Biochemist: How does a binder cover a sheet where acidic side chains lie among aromatic and aliphatic ones, without stranding those charges away from water? The target is a beta-lactamase-inhibitor-like PepSY-like domain-containing protein from Fusobacterium.

Its sequence is: MKKLLIISLFIISALSFADNNPYDYVEDKLQLKYVELTDGKNKLDIDDIDVGSFNNKIYVNMEVEAFSGDGGWSKFDKASYDKIATQIADDIRKMTNTSDKIEITLVLEREIGKDMLLHEGEY

The starting 65-residue minibinder is: QLREFSEGELKAAYYVYFRYELYKRDPDAKEELEKVKKEFEEMIKNPEFAEQFIAFYRRRLRRRR

Modelled complex:
Amino acid sequence: MKKLLIISLFIISALSFADNNPYDYVEDKLQLKYVELTDGKNKLDIDDIDVGSFNNKIYVNMEVEAFSGDGGWSKFDKASYDKIATQIADDIRKMTNTSDKIEITLVLEREIGKDMLLHEGEY
Amino acid sequence: QLREFSEGELKAAYYVYFRYELYKRDPDAKEELEKVKKEFEEMIKNPEFAEQFIAFYRRRLRRRR
Repeated sequence: MKKLLIISLFIISALSFADNNPYDYVEDKLQLKYVELTDGKNKLDIDDIDVGSFNNKIYVNMEVEAFSGDGGWSKFDKASYDKIATQIADDIRKMTNTSDKIEITLVLEREIGKDMLLHEGEY
Repeated sequence: QLREFSEGELKAAYYVYFRYELYKRDPDAKEELEKVKKEFEEMIKNPEFAEQFIAFYRRRLRRRR
């Protein structure tokens, strides 16, 4: 009984002080700006962008959706993707005022099939 | 709990572990698998962080594998 009371007080206090996570703001801004990946001919809808950091490195996970297969990734111009990923990294550095290395992972979520890693790179 | 780690740190570890799971399924990604495994092992060297990561991971339960 005493442990539950103490835990409840900690939880309430943590909730009162936990609302200044800079990556929540970064994620919100990115998701408003980046709703799809396009190379002018092909497009992939961006479903989610998550941002975290550990030991001065920023990790971005970007999820796109398809029904099945590779969502058209094999036809997507990879130089166009790298330009978009570079722009995302630049936006993160501006919003966080850092020059940290940024790793961006692109994952495909599928209705039929398991998640598929499409690309990983540092920007 | 002695120290609370940020959600940003826990998310970073979560997505490194997520890449590890994806690379495990790719027989041609052995070097990438070993690299990400070592990266994750460095993150969880701190037992307090490892404990909080396990709790965080259980709350985010992976259904897409």

Structural biologist: The binder's first helix lies across that sheet. All structures here are models, and the effects on binding are estimates that no experiment has tested.

Biochemist: Binder Val16 rests on target Tyr59. Would changing valine 16 to tryptophan help or hurt the interaction?

Structural biologist: Hurt, badly, in the prediction. No reliable binding arrangement emerges, perhaps because the indole is too large for the space.

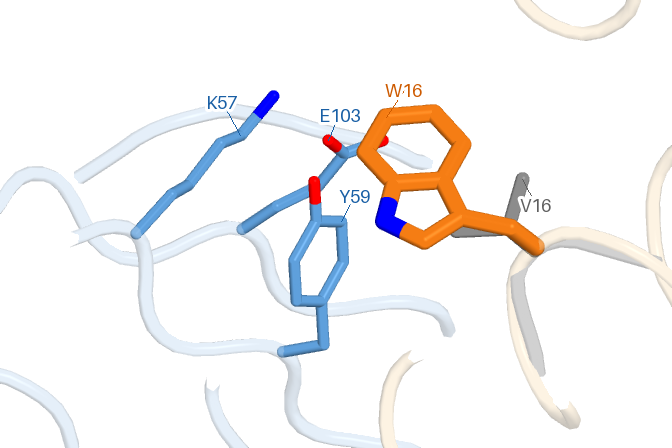
Valine 16 to tryptophan, overlaid on the earlier pose, with the old side chain gray, the new one orange, and target Lys57, Tyr59 and Glu103 blue. In every panel, a dashed line is a polar contact in that particular model; the description keeps to bonds found in a majority of the models.

Biochemist: How is binding affected by glutamate 9 to tyrosine? The glutamate lies against target Phe54.

Structural biologist: Very negatively, as modeled. The binder finds no convincing placement, so an aromatic neighbor apparently doesn't guarantee room for another ring.

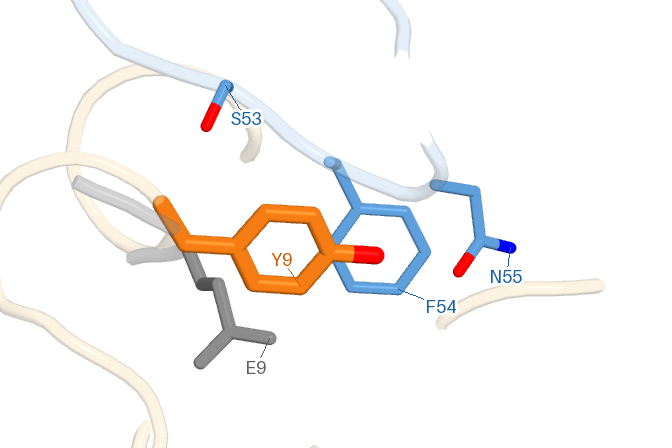
Glutamate 9 to tyrosine, overlaid on the earlier pose, near target Ser53, Phe54 and Asn55.

Biochemist: Binder Phe18 touches target Val107 and Asp115. Gain, loss or no change from phenylalanine 18 to valine?

Structural biologist: No real change is predicted. Valine has no lasting contact, but the binder shifts and its Gln52 meets target Leu15. The ring seems dispensable, though the starting sequence remains the working design.

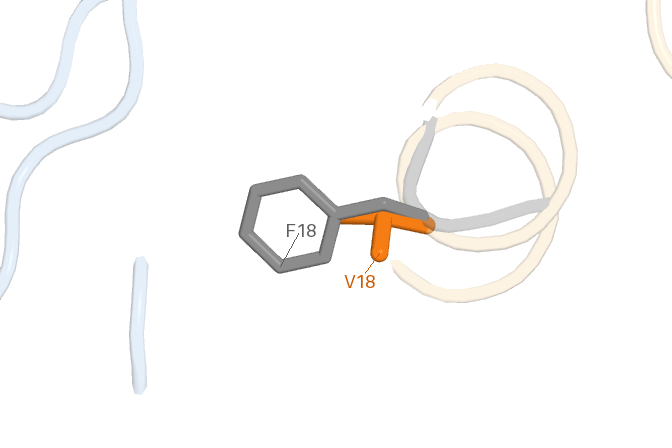
Phenylalanine 18 to valine, with the old binder overlaid on the new pose.

Biochemist: Take glutamate 4 to methionine, phenylalanine 18 to arginine, methionine 43 to histidine and phenylalanine 49 to tyrosine. Binder Glu4 has no regular partner, while Met43 and Phe49 touch target Phe54, and the methionine also meets target Tyr59. Help or hurt?

Structural biologist: Hurt, with a large predicted loss and no dependable pose. Added polarity around target Phe54 may be costly, but no substitution is isolated.

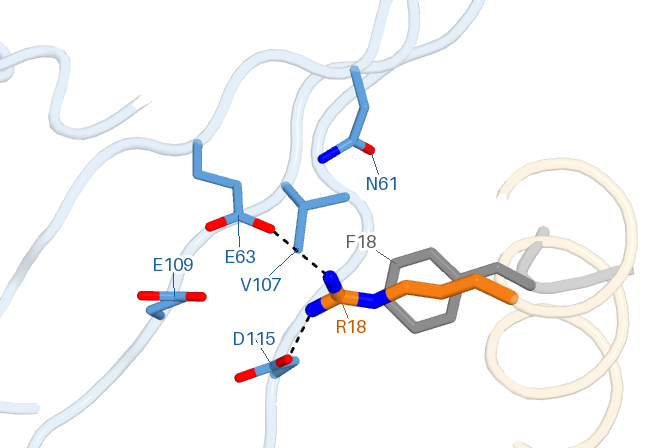
Phenylalanine 18 to arginine, near target Glu63, Val107 and Asp115.

Biochemist: Back beside target Phe54, how is binding affected by glutamate 9 to proline?

Structural biologist: Negatively, the prediction says, and the placement becomes uncertain. Proline lacks an amide hydrogen and may distort this early part of the helix.

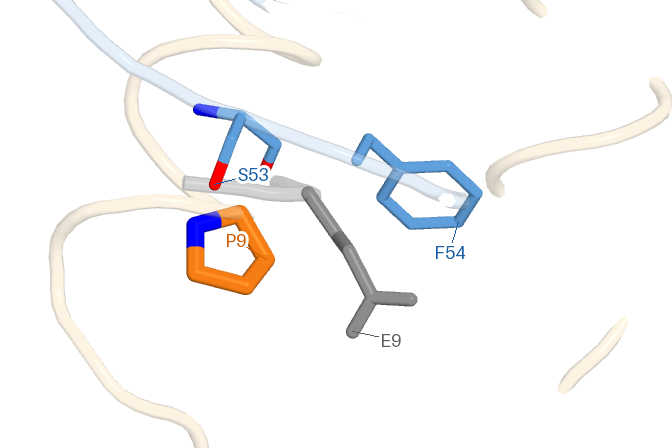
Glutamate 9 to proline, near target Ser53 and Phe54.

Biochemist: Binder Gly8 and target Ser53 share a backbone hydrogen bond. Gain, loss or no change from glycine 8 to alanine?

Structural biologist: A predicted gain. Alanine keeps that bond and touches target Tyr23. Its methyl probably fills a small gap while steadying the helix. This becomes the working design.

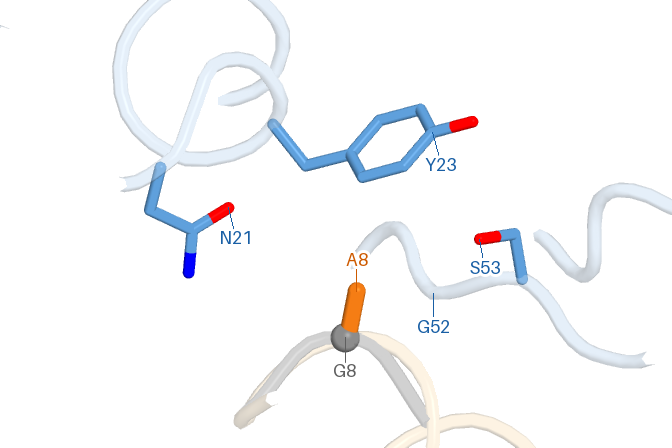
Glycine 8 to alanine, near target Tyr23, Gly52 and Ser53.

Biochemist: Would tyrosine 15 to leucine, phenylalanine 18 to alanine, tyrosine 23 to valine and methionine 43 to tryptophan help or hurt? In order, the old residues touch target Asp50 and Asn61; Val107; Leu117 and Glu120; and Phe54 and Tyr59.

Structural biologist: Hurt, severely, in the model, leaving no credible complex. Removing so much aromatic surface, along with the tyrosines' hydrogen bonds to target Asp50 and Glu120, could explain it, as could crowding by tryptophan.

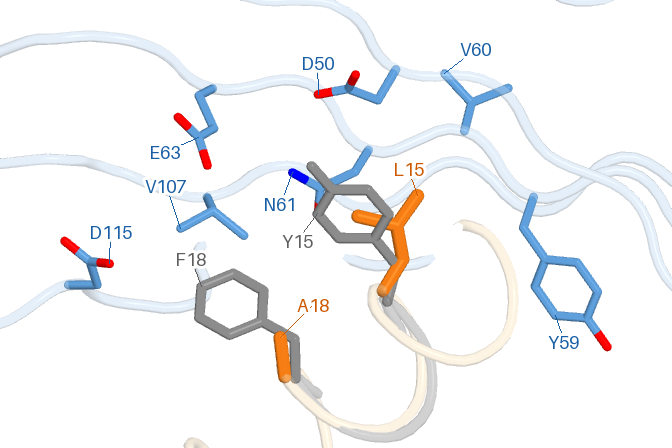
Tyrosine 15 to leucine and phenylalanine 18 to alanine, overlaid on the earlier pose, near target Asp50, Asn61 and Val107.

Biochemist: Binder Ala8 meets target Tyr23 and Ser53. How is binding affected by alanine 8 to threonine?

Structural biologist: Negatively, by prediction. The same contacts persist, so they don't explain it. Threonine's branched side chain may simply suit the helix less well.

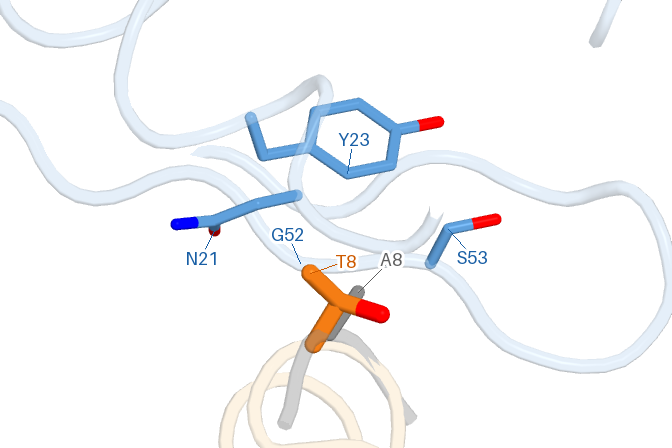
Alanine 8 to threonine, near target Tyr23, Gly52 and Ser53.

Biochemist: Consider glutamate 7 to alanine, arginine 19 to tyrosine, arginine 64 to lysine and arginine 65 to leucine. The glutamate sits near like-charged target Asp24. The arginines form salt bridges with target Glu103 and Glu120, with Glu63, and with Asp115, respectively. Gain, loss or no change?

Structural biologist: A large computed loss, with no trustworthy pose. Giving up positive charges probably outweighs any relief from repulsion.

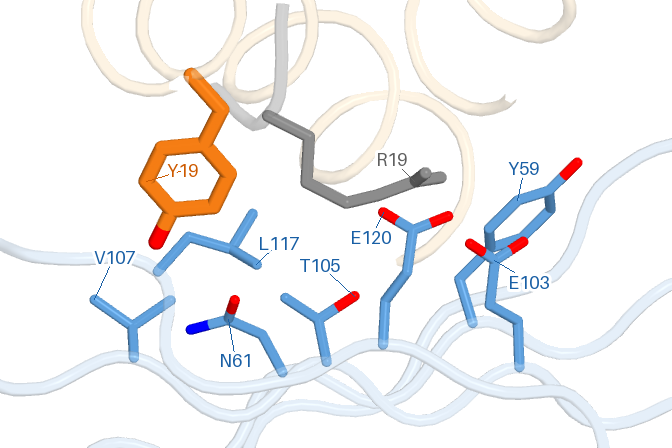
Arginine 19 to tyrosine, overlaid on the earlier pose, near target Glu103, Thr105 and Glu120.

Biochemist: How is binding affected by tyrosine 15 to phenylalanine, arginine 19 to lysine, glutamate 32 to glutamine and lysine 45 to alanine? The tyrosine hydrogen-bonds to target Asp50, and the arginine, besides its salt bridges, to target Thr105. The others lack stable contacts.

Structural biologist: Positively, in the prediction, and all four enter the working design. Those hydrogen bonds go, but binder Phe15 lies against target Asp50, Val51, Tyr59 and Asn61, while binder Lys19 keeps the salt bridges. Broader ring packing with charge preserved may be the reason, though the credit can't be divided.

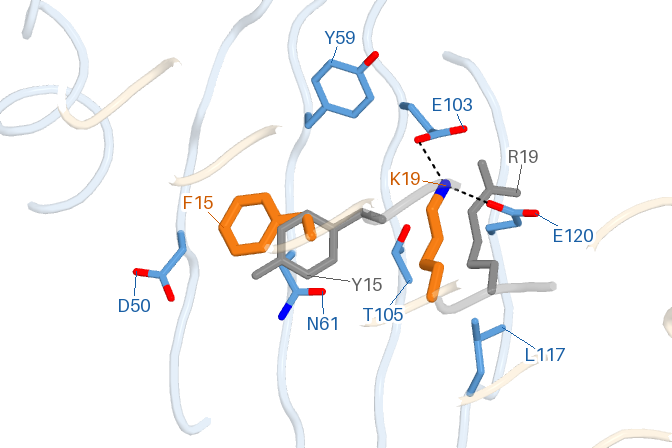
Arginine 19 to lysine and tyrosine 15 to phenylalanine, near target Asp50, Tyr59, Glu103 and Glu120.

Biochemist: Gain, loss or no change from lysine 11 to methionine, leucine 22 to phenylalanine, tyrosine 23 to asparagine and arginine 64 to lysine? In order, the old residues engage target Glu27 and Asp50; Asp115 and Leu117; Leu117 and Glu120; and Glu63.

Structural biologist: A heavy loss is expected, and the binder cannot be placed reliably. Methionine cannot replace lysine's salt bridges, nor asparagine tyrosine's reach, but neither is proven responsible.

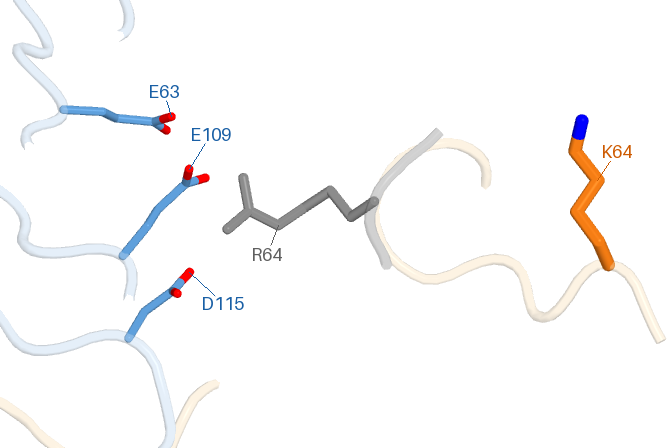
Arginine 64 to lysine, overlaid on the earlier pose, near target Glu63, Glu109 and Asp115.

Biochemist: Another candidate combines lysine 11 to glutamine, phenylalanine 15 to tyrosine, arginine 25 to serine and glutamate 39 to lysine. The first two old residues meet target Asp50. The arginine touches target Lys114 and the Asp115 backbone, and the glutamate bonds to target Lys57 and Tyr59. Help or hurt?

Structural biologist: Hurt, greatly, as computed, with no clear pose. Plausibly, losing salt bridges at binder position 11 compounds the cost of placing a positive charge opposite target Lys57.

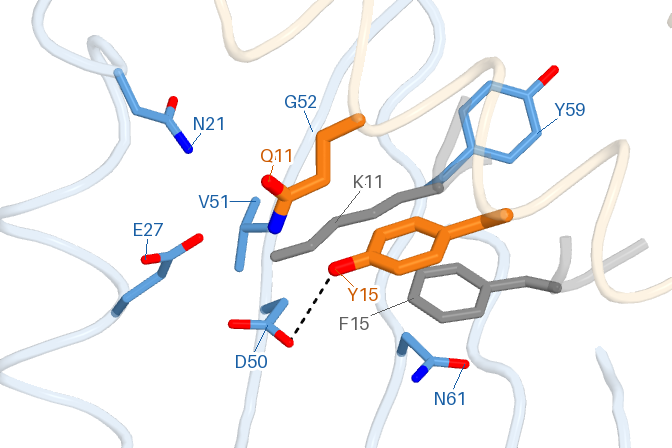
Phenylalanine 15 to tyrosine and lysine 11 to glutamine, near target Glu27, Asp50 and Tyr59.

Biochemist: How is binding affected by leucine 22 to phenylalanine alone? The leucine contacts target Asp115 and Leu117.

Structural biologist: Positively, as modeled, so it joins the working design. The binder shifts, the ring settles on target Met116 and Leu117, and binder Lys19 adds packing against target Glu120. A broader nonpolar face probably suits that patch, a benefit hidden in the earlier combination.

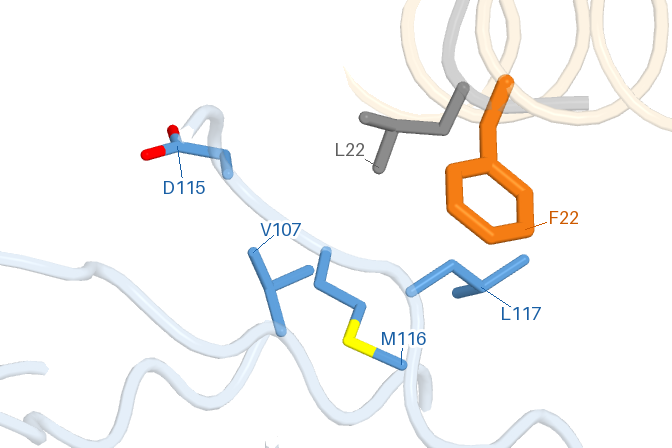
Leucine 22 to phenylalanine, near target Val107, Asp115, Met116 and Leu117.

Biochemist: Now take leucine 10 to phenylalanine, phenylalanine 18 to arginine, arginine 25 to alanine and arginine 60 to glutamate. Binder Leu10 has no consistent partner, and Phe18 touches target Val107, Asp115 and Leu117. Binder Arg25 sits near target Lys114, and binder Arg60 pairs with target Asp50. Gain, loss or no change?

Structural biologist: A predicted gain, and all four carry forward. In a shifted pose, binder Arg18 forms salt bridges with target Glu63 and Asp115, while the other new residues make no lasting contact. Binder Phe22 adds target Val107 and Asp115, and binder Glu9 gains a backbone bond to target Ser53, though binder Lys19 leaves target Leu117. Better charge matching is a likely reason, including less repulsion from target Lys114. Arginine 18 also appears in a much poorer candidate, so its company matters.

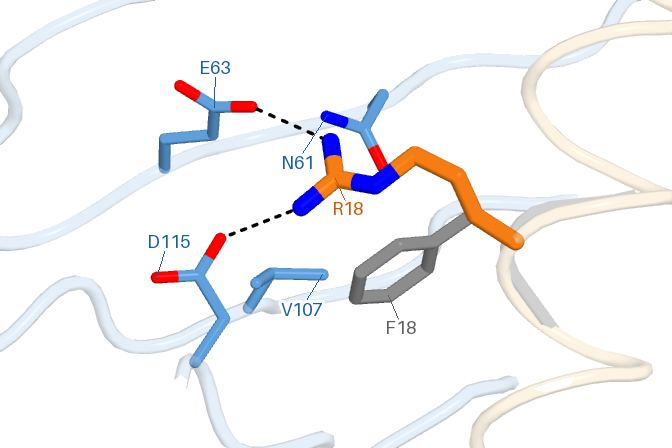
Phenylalanine 18 to arginine, with the old binder overlaid on the new pose, near target Glu63, Val107 and Asp115.

Biochemist: Binder Leu33 has no persistent target contact. Would leucine 33 to alanine help or hurt?

Structural biologist: Neither, really, by prediction, and it isn't kept. Alanine also lacks a partner. Binder Glu9 loses its bond to target Ser53, and binder Lys19 its contact with target Thr105, suggesting these matter little.

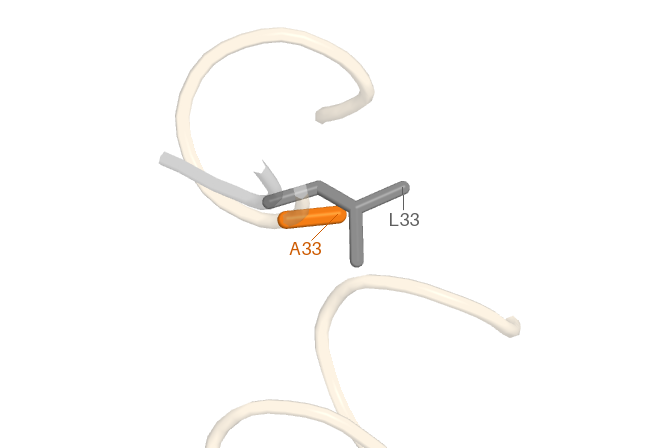
Leucine 33 to alanine, with no target residue close enough to show.

Biochemist: How is binding affected by alanine 8 to valine, phenylalanine 40 to isoleucine, isoleucine 44 to valine and phenylalanine 53 to tyrosine? Only the alanine has steady contacts, with target Pro22, Tyr23, Gly52 and Ser53.

Structural biologist: Very negatively, in the model, despite new contacts. The binder shifts, its Val8 reaches target Asn21, and the other new residues meet target Ile6, Ile7 or Phe10. However, binder Glu7 leaves target Asn21, and binder Arg64 loses its salt bridge to target Glu63. Valine may wedge the helix out of position, or the other substitutions may disturb the binder's core.

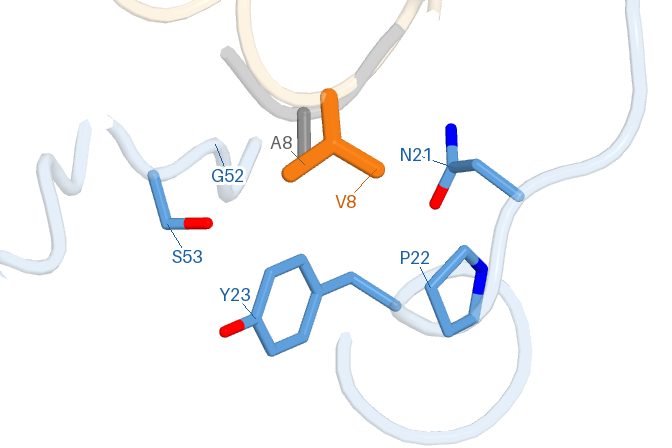
Alanine 8 to valine, near target Asn21, Pro22, Tyr23, Gly52 and Ser53.

Biochemist: Gain, loss or no change from phenylalanine 15 to arginine, tyrosine 23 to tryptophan, glutamate 51 to leucine and arginine 64 to histidine? The phenylalanine touches target Asp50, Tyr59 and Asn61, and the tyrosine target Leu117 and Glu120. The glutamate has no fixed partner, and the old arginine pairs with target Glu63 and Glu109.

Structural biologist: A predicted loss. Binder Arg15 pairs with target Asp50 but leaves target Tyr59, tryptophan preserves the tyrosine's contacts, and leucine only grazes target Phe10. Histidine holds no salt bridge, and binder Arg18 loses target Glu63. The sacrificed interactions probably outweigh the new one.

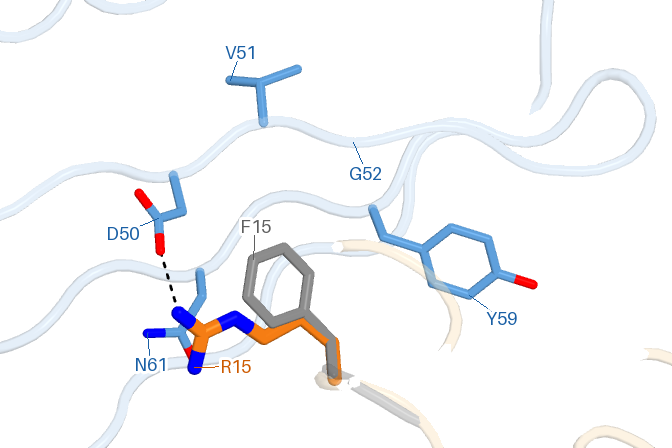
Phenylalanine 15 to arginine, near target Asp50, Tyr59 and Asn61.

Biochemist: Binder Glu34 makes no sustained target contact. Would glutamate 34 to alanine help or hurt?

Structural biologist: Neither, really, as computed, presumably because alanine doesn't engage the target either. The working design stands.

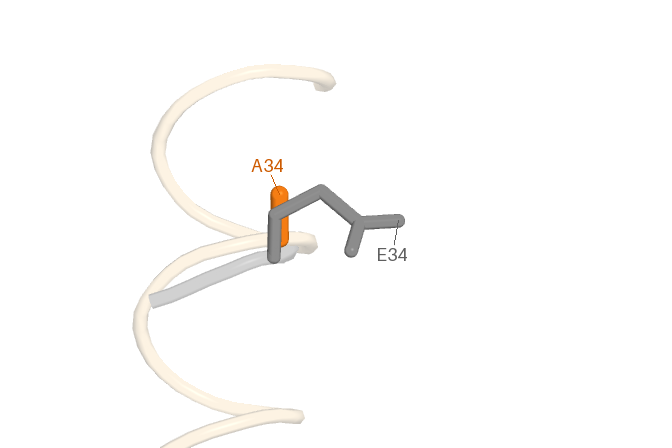
Glutamate 34 to alanine, with no target residue close enough to show.

Biochemist: Which candidate is best overall?

Structural biologist: The one carrying Ala8, Phe10, Phe15, Arg18, Lys19, Phe22, Ala25, Gln32, Ala45 and Glu60. It is predicted to bind far better than the start, with a confidently modeled interface.

Its sequence is: QLREFSEAEFKAAYFVYRKYEFYKADPDAKEQLEKVKKEFEEMIANPEFAEQFIAFYRRELRRRR

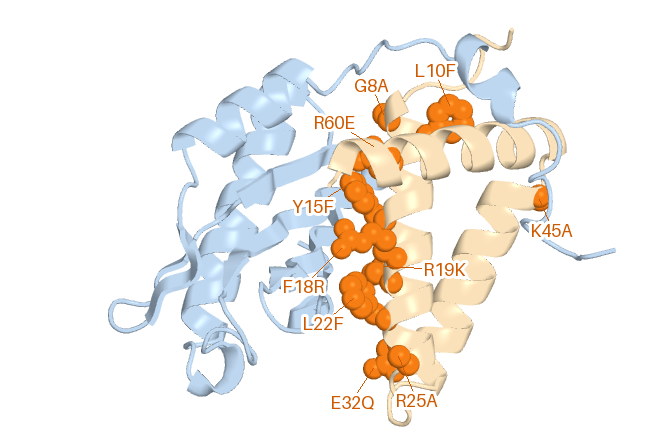
The whole final complex, with the target pale blue, the binder pale orange, and side chains that differ from the start as orange spheres.

Biochemist: So what does this target want from a binder?

Structural biologist: The predictions favor a helix that matches nonpolar patches with packing and carboxylates with positive charge. Binder position 8 does best with alanine, close to the backbone of target Ser53. Binder Ala12, Phe15 and Val16 cover target Tyr59; binder Glu9, Met43 and Phe49 surround target Phe54; and rings at binder positions 22 and 23 cover target Leu117.

For charge, the favored design pairs binder Lys11 with target Glu27 and Asp50, binder Arg18 with target Glu63 and Asp115, and binder Lys19 with target Glu103 and Glu120. Binder Arg64 reaches target Glu63 and Glu109, while binder Glu39 answers target Lys57.

The models disfavor threonine at binder position 8, tyrosine or proline at 9, and tryptophan at 16. Less certainly, because those substitutions come in groups, they argue against valine at 8, removing the charges at 11 and 19, reversing the one at 39, or giving up the rings at 15 and 23.